# Mutating a nanobody against an ANTAR domain-containing protein

Target, an ANTAR domain-containing protein from Rhodospirillales: MPVDPAQVFRTATDLLRRHGRLAVELAEEEVQSVARAGDLPALDLALLVLTEIERHQGRSSTPVT

Starting binder, a 121-residue nanobody (VHH): QVQLVESGGGVVQPGRSLRLSCAASGFTSGIIYIGWYRQAPGKQRELVARIYFRVPQTNYADSVKGRFTISRDNSKNTMYLQMNSLKPEDTAVYYCAAYVNPLLAGGSDHWGQGTQVTVSS

The predicted pose of the binder on its target:
């Protein structure tokens, strides 16, 4: 099932608001935790949140050419 | 936008092998996973295998475990589906698809055009 984009946005902005510059590290830690657990729906959400936080902190996607 | 180019489909006899390729280009840092899906005539599209870009995780449909292997060349943004011990029930159009952050331009799902795999005796 596709993850709700609004949930991704709310989760990412909440982490950024609460933790500032540490939000990326916390999101990365969550990704590793859910990956070890094998929880694929949680992994999808955690990765989407991470990519959204990276975008907000000035990191941009790099095109493959 | 993520662009996906598939190759490697064809007609083969049962027991033979095929290797499908999916080359990803464009915006790739937002990709969560790339997967192969298939659709046989009269059936719904189903997941065959997926490989995650940011973690060492893969997932397979039960019907292909032990026969199909998904792998990735990180340096080329290309993923592969090695299909061994092919059976007539593997006959389908195979699609490469990428799941990306839905808040990025281009939406959450990006699909290739599909490649036909036919396994017949």
């Amino acid at each position: 099932m596709p993850v709700d984009p609004a949930q991704v946005f709310r989760t990412a902005t909440d982490l950024l608001r609460r933790h500032g510059r540490l939000a990326v590290e916390l999101a990365e830690e969550e990704v590793q935790s859910v990956a070890r657990a094998g929880d694929l729906p949680a992994l999808d959400l955690a990765l989407l949140v991470l990519t959204e936080i990276e975008r907000h902190q000035g990191r941009s996607s790099t095109p493959v050419t | 936008q993520v662009q996906l180019v598939e190759s490697g489909g064809g007609v083969v006899q049962p027991g033979r092998s095929l290797r499908l390729s999916c080359a990803a280009s464009g915006f790739t840092s937002g990709i969560i996973y790339i997967g192969w899906y298939r659709q046989a005539p009269g059936k719904q599209r189903e997941l065959v295998a997926r490989i995650y870009f940011r973690v060492p995780q893969t997932n397979y449909a039960d019907s292909v475990k032990g026969r199909f292997t998904i792998s990735r060349d990180n340096s080329k943004n290309t993923m592969y589906l090695q299909m061994n011990s092919l059976k007539p029930e593997d006959t389908a159009v195979y699609y490469c698809a990428a799941y990306v952050n839905p808040l990025l331009a281009g939406g959450s799902d990006h699909w290739g055009q599909g490649t036909q795999v036919t396994v017949s005796s």

The site is largely helical. Target L40, L43, L47 and L48 form a hydrophobic strip around the acidic D44, followed by the polar T51, E52, E54 and R55. The binder's CDR2 loop lies against target L40, L43 and L47, its CDR1 meets L47 and L48, and its CDR3 covers L48 and E52 and reaches P5, V8 and F9.

Numbering is sequential along each chain and follows no antibody scheme. All structures and binding outcomes here are a model's predictions, not measurements. Each variant is compared with the baseline, the best design so far.

## 1. G26S, V55W, L103I

The G26S, V55W, L103I variant is built from the starting design and is predicted to be the weaker binder. In the baseline, binder V55 rests against target L43, binder L103 sits among target P5, V8, F9 and E52, and binder G26 has no lasting contact. The variant has no reliable pose. A bulky indole at 55 or a β-branched side chain at 103 may fit poorly, but the effects cannot be separated.

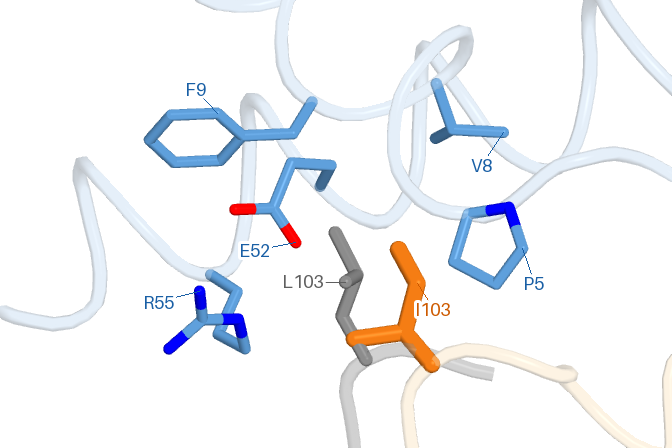
Binder L103I, with the old side chain in gray and the new in orange, beside target P5, V8, F9 and E52 in blue. The close-ups each come from a single predicted structure, whose polar contacts are dashed; a bond that most other predictions lack is treated as absent in the text.

## 2. R54Y, L103I, L104D

For R54Y, L103I and L104D, predicted binding deteriorates relative to the baseline. Binder R54 lies along target L47 and forms a salt bridge with E54, while binder L104 leans on target R55. The model cannot place the variant with confidence. Tyrosine cannot keep the salt bridge, which is one plausible cost among the three mutations.

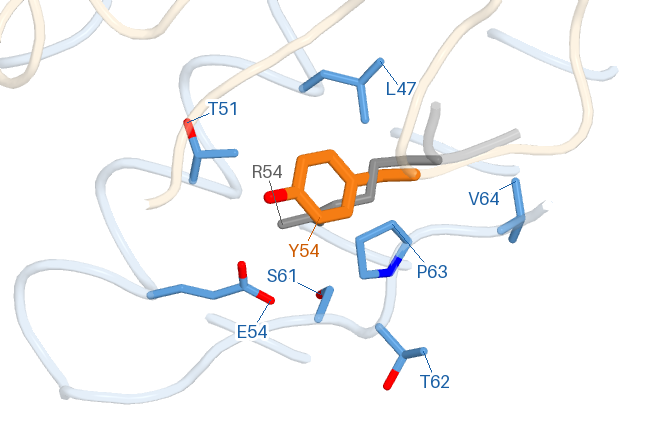
Binder R54Y with target L47, T51, E54 and S61 to V64.

## 3. F27T, I32W, N101H

Per the model, binding after F27T, I32W and N101H moves downward from the baseline. Binder I32 sits against target L47 and L48, and binder N101 touches target L48 and hydrogen-bonds to T51 and E52. Binder F27 makes no consistent contact. With no dependable pose for the variant, crowding at 32 and disturbed hydrogen bonds at 101 remain guesses.

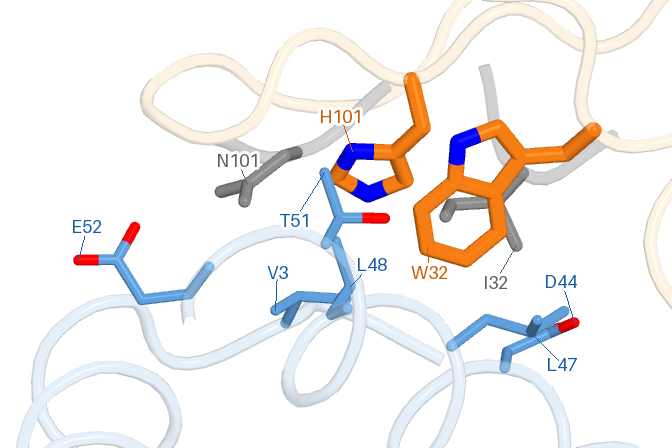
Binder I32W and N101H with target L47, L48, T51 and E52.

## 4. Y52K

Y52K is predicted to be strongly unfavorable for binding. Binder Y52, in CDR2, lies across target L43 and L47 and hydrogen-bonds to D44. Lysine could in principle pair with that aspartate, yet the variant finds no settled pose. The likely reason is that this spot suits a broad ring with a polar tip, which a flexible charged chain cannot imitate.

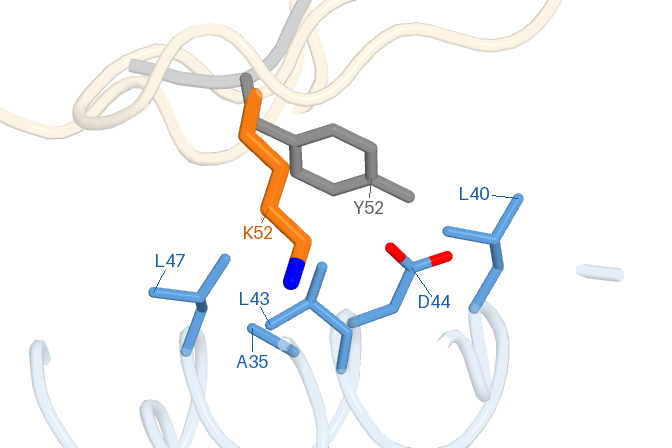
Binder Y52K, laid onto the baseline pose, with target L40, L43, D44 and L47.

## 5. L103G

Bearing L103G, the binder is expected to hold the target with about unchanged strength, so the mutation is not kept. The leucine's contacts with target P5, V8, F9 and E52 vanish, and the glycine backbone hydrogen-bonds to target R55. The pose shifts: binder P102 leaves target P5, while binder N101 gains packing against target T51 and a hydrogen bond to the L48 backbone. Gains and losses appear to cancel.

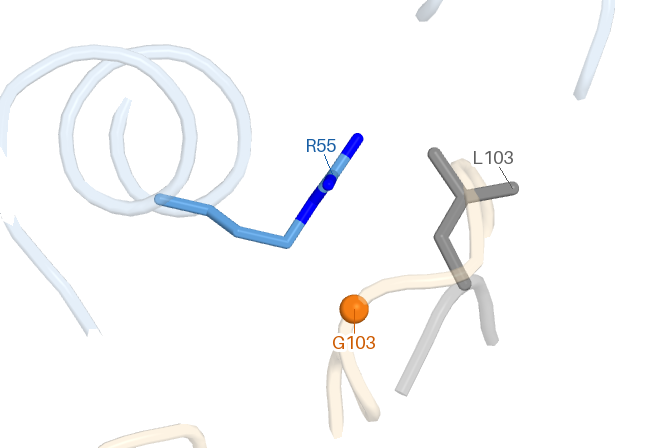
Binder L103G with target R55, the old binder laid onto the new pose.

## 6. N101Y

Assessed against the target, the N101Y variant is computed to bind about as strongly as the baseline, which stays in place. The tyrosine lies against target L48, T51 and E52 and keeps a hydrogen bond to E52, though not the one to T51. Binder P102 loses target P5, and binder L103 loses target F9 and E52. The ring seems to gain contact at its neighbors' expense.

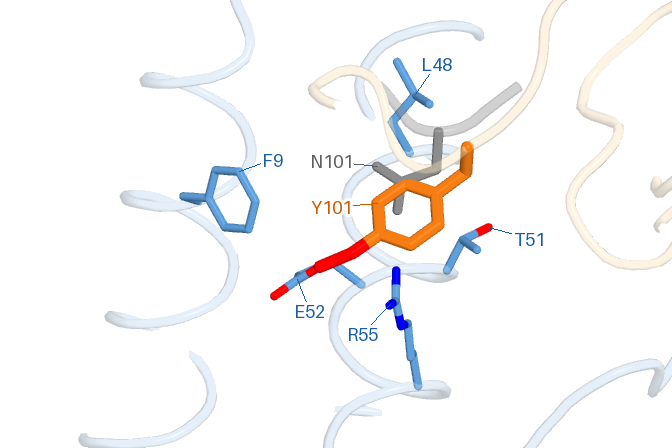
Binder N101Y with target F9, L48, T51, E52 and R55.

## 7. S29Q, I32F

Built from the baseline, the S29Q, I32F variant is modelled as the weaker binder. Both positions are in CDR1, where S29 touches target S61 and I32 meets target L47 and L48. No trustworthy pose emerges. As in variant 3, an aromatic ring at 32 may be too large for the space beside the leucines, although neither variant isolates it.

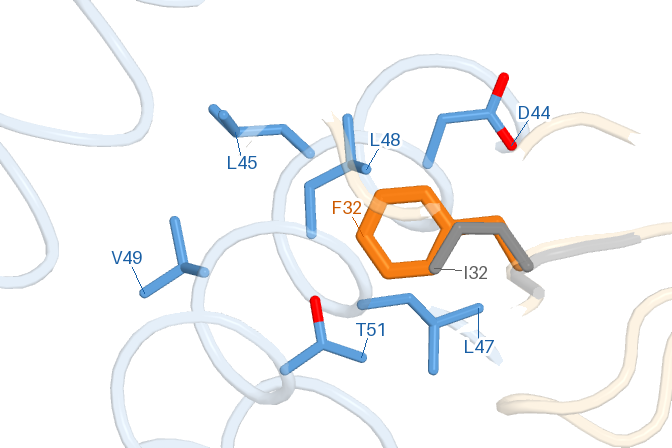
Binder I32F, laid onto the baseline pose, with target D44, L47, L48 and T51.

## 8. N101Y, L103G, L104G

For N101Y, L103G and L104G together, predicted binding improves greatly, and this variant becomes the baseline. In a shifted pose, binder Y101 lies against target L48 and T51 and hydrogen-bonds to E52. Binder G103 only grazes target E52 and R55, and binder P102 leaves target P5. Binder position 104 trades a leucine contact with target R55 for a backbone hydrogen bond to E52.

N101Y and L103G are each about neutral alone, so the gain comes from L104G or from the combination. Adjacent glycines may let CDR3 bend so that its backbone and the tyrosine both engage target E52.

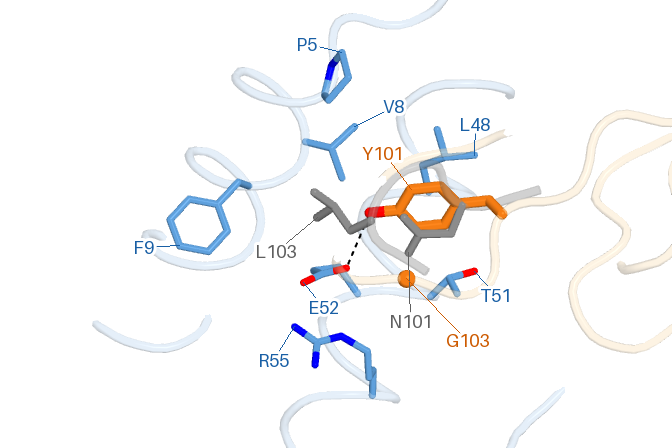
Binder N101Y and L103G with target P5, F9, L48, T51, E52 and R55.

## 9. Y52V, V55Q, G103N

After Y52V, V55Q and G103N, modelled binding moves sharply downward from the new baseline. There, binder Y52 touches target L40, L43 and L47 and hydrogen-bonds to D44, binder V55 meets target L43, and binder G103 hardly reaches the target. The variant cannot be placed reliably. Losing the tyrosine is the leading suspect given variant 4, but the two new amides may contribute.

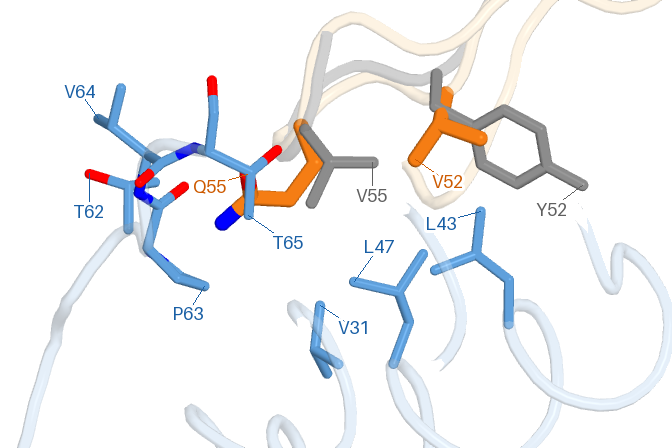
Binder Y52V and V55Q, laid onto the baseline pose, with target V31, L43, L47 and T62 to T65.

## 10. R54Y

R54Y alone is computed to be highly unfavorable for binding. In the baseline, the arginine runs along target L47, L50 and S61, hydrogen-bonds to T51 and forms the salt bridge with E54. With tyrosine, the pose becomes uncertain. Arginine probably suits this spot because it offers both an aliphatic stem for the leucines and a positive charge for the glutamate.

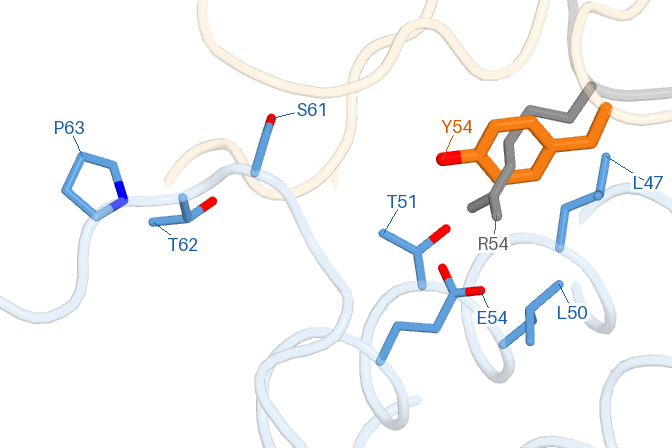
Binder R54Y with target L47, L50, T51, E54 and S61.

## 11. Q57V

Bearing Q57V, the binder is predicted to bind the target more strongly, and the mutation joins the baseline. The CDR2 glutamine touches target L40 and L43, whereas valine touches only L43, so the contacts alone do not explain the gain. A compact nonpolar side chain may suit this leucine-rich surface better than a flexible amide that must shed water.

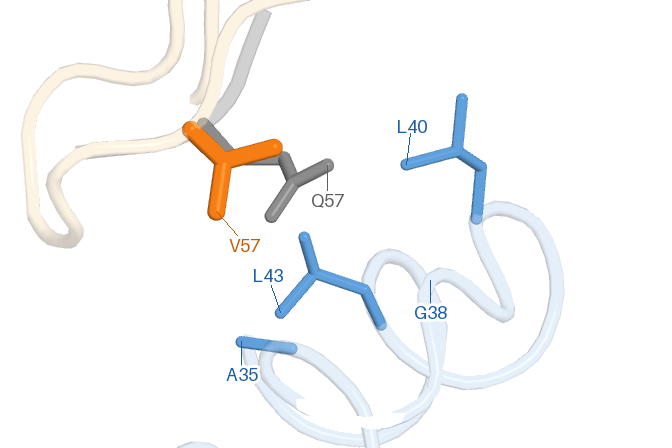
Binder Q57V with target A35, G38, L40 and L43.

## 12. I34M, Y101F, G104L

Assessed for binding, the I34M, Y101F, G104L variant is expected to hold the target less strongly than the baseline. Binder F101 keeps target L48 and T51 but loses the hydrogen bond to E52. Binder L104 retains the backbone bond to target E52 and adds packing against F9, E52 and R55, while binder Y52 gains packing against target D44. Binder residue 34 has no regular contact either way.

Extra contacts thus do not guarantee a better prediction. The missing hydroxyl is a plausible cause, as is a stiffer loop or an internal change from the methionine.

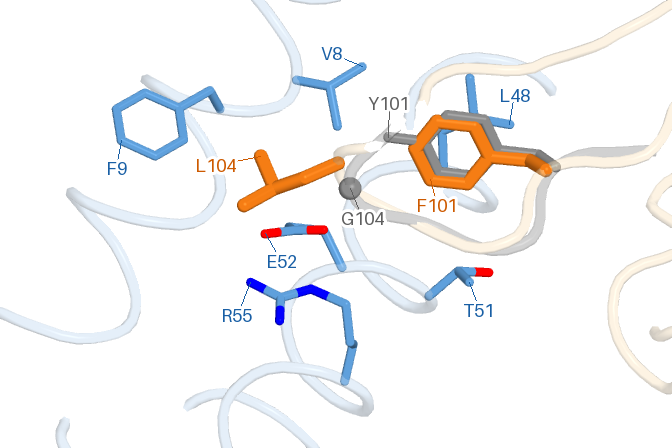
Binder Y101F and G104L with target F9, L48, T51, E52 and R55.

## 13. I32L, V57I

The I32L, V57I variant, built from the baseline, is predicted to be the weaker binder. Binder residue 32 still meets target L47 and L48, and binder residue 57 still meets target L43. Binder Y52 adds packing against target D44, and binder Y99 against target M1 and P2. These contacts do not explain the decline, which may reflect sensitivity to exact shape at either position.

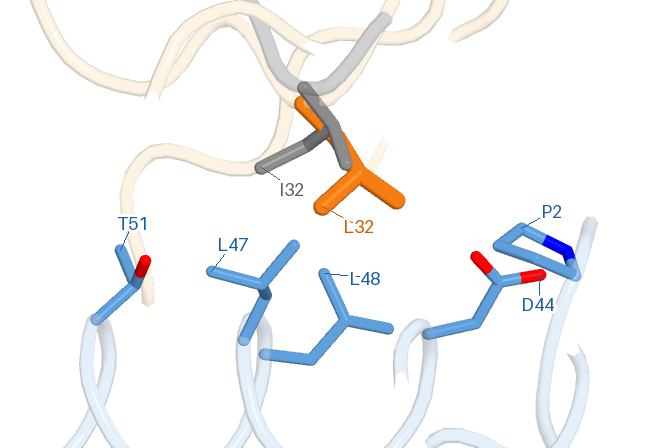
Binder I32L with target P2, D44, L47, L48 and T51.

## 14. Y52N, R54L

For Y52N and R54L, computed binding deteriorates severely relative to the baseline. There, binder Y52 holds target L43, D44 and L47. Binder R54 pairs with target E54, touches L47, L50 and S61, and hydrogen-bonds to the backbone at T62 and V64. The variant has no credible pose. Asparagine keeps polarity without the ring, and leucine keeps hydrophobicity without the charge, so each may do only half the job.

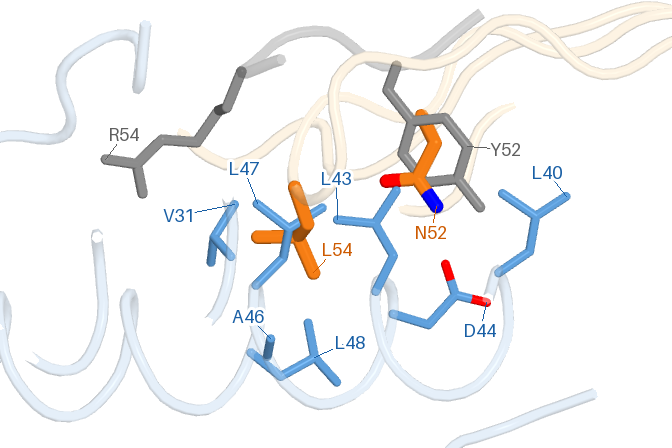
Binder R54L and Y52N, laid onto the baseline pose, with target L40, L43, D44 and L47.

## 15. Y52L, R54T, V55I

Per the model, binding after Y52L, R54T and V55I falls far below the baseline. Leucine cannot reproduce the tyrosine's hydrogen bond to target D44, and threonine cannot form the salt bridge with target E54. Isoleucine modestly enlarges the valine that meets target L43. The variant's placement is unresolved, but the result suggests that hydrophobic contact alone does not anchor CDR2.

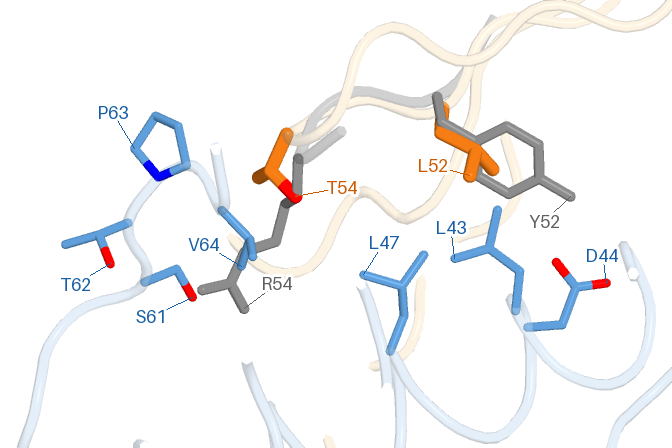
Binder R54T and Y52L, laid onto the baseline pose, with target L43, D44, L47 and S61 to V64.

## 16. G103W

G103W is modelled as very unfavorable for binding. The glycine only brushes target T51, E52 and R55. Tryptophan settles against R55, but binder G104 loses its backbone hydrogen bond to target E52. The bulky residue probably disturbs the loop shape behind that bond, so a position with little contact is not necessarily spare room.

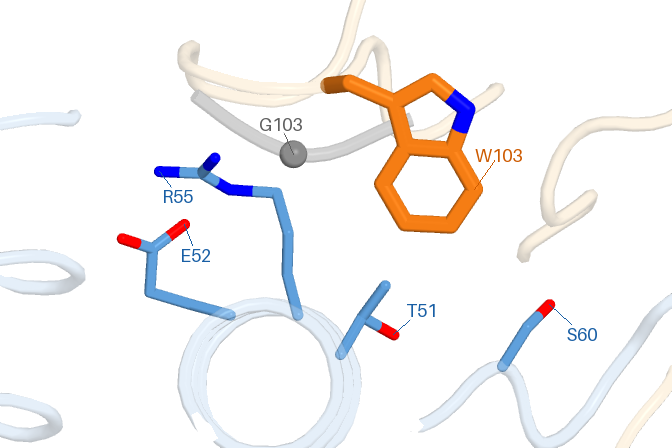
Binder G103W with target T51, E52, R55 and S60.

## 17. A105G, G106A

Bearing A105G and G106A, the binder is expected to bind the target more strongly, and both mutations are kept. Neither CDR3 position has a persistent contact before, and both just skim target P5 afterward. That is too little to explain the gain. Moving the glycine may help the loop adopt its bound shape.

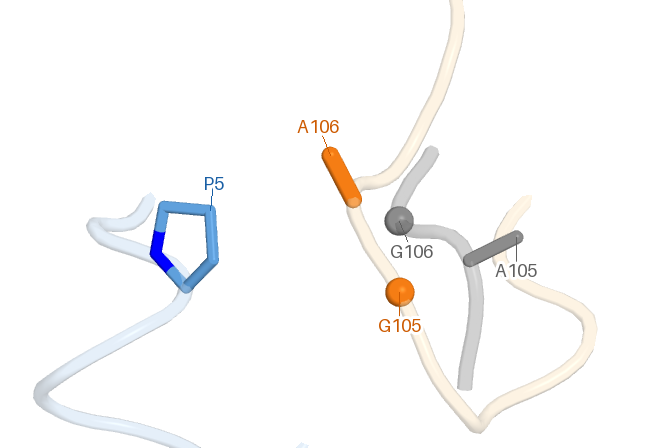
Binder A105G and G106A with target P5.

## The final design

The best design overall is variant 17: QVQLVESGGGVVQPGRSLRLSCAASGFTSGIIYIGWYRQAPGKQRELVARIYFRVPVTNYADSVKGRFTISRDNSKNTMYLQMNSLKPEDTAVYYCAAYVYPGGGAGSDHWGQGTQVTVSS

It carries Q57V, N101Y, L103G, L104G, A105G and G106A. It is predicted to bind far better than the start, and its interface is modelled with confidence.

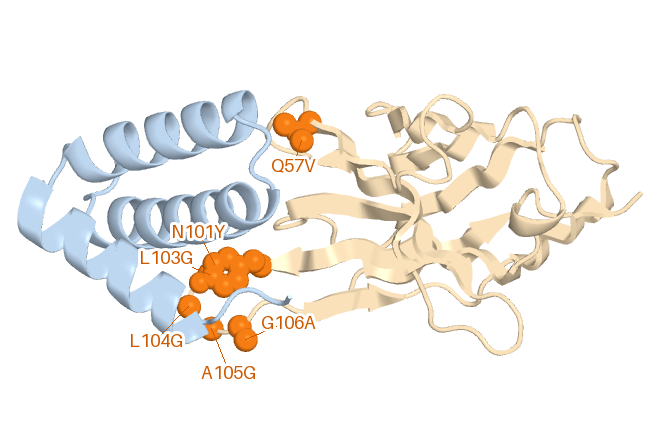
The whole final complex, with the target in pale blue, the binder in pale orange and the side chains that differ from the start as orange spheres.

## What this target wants from a binder

The predictions favor a binder that covers the target's leucine strip and gives D44, E52 and E54 polar partners. In CDR2, that means tyrosine at 52, spanning target L43 and L47 and bonding to D44, and arginine at 54, pairing with target E54. Around them, the favored design has compact hydrophobic residues: binder I32 on target L47 and L48, binder V55 on target L43, and binder V57 on target A35 and L43. Of these three, only position 57 is tested alone. Binder N59 and Y99 meet target L40 and L48 respectively and are never varied.

In CDR3, the predictions favor tyrosine at 101, against target L48 and T51, together with glycines from 103 to 105. Both the tyrosine and the backbone of binder G104 hydrogen-bond to target E52.

They most clearly disfavor the replacements tried at binder Y52 and R54, and tryptophan at 103. On the weaker evidence of combined mutations, they also argue against reshaping binder I32 or removing the hydroxyl of binder Y101.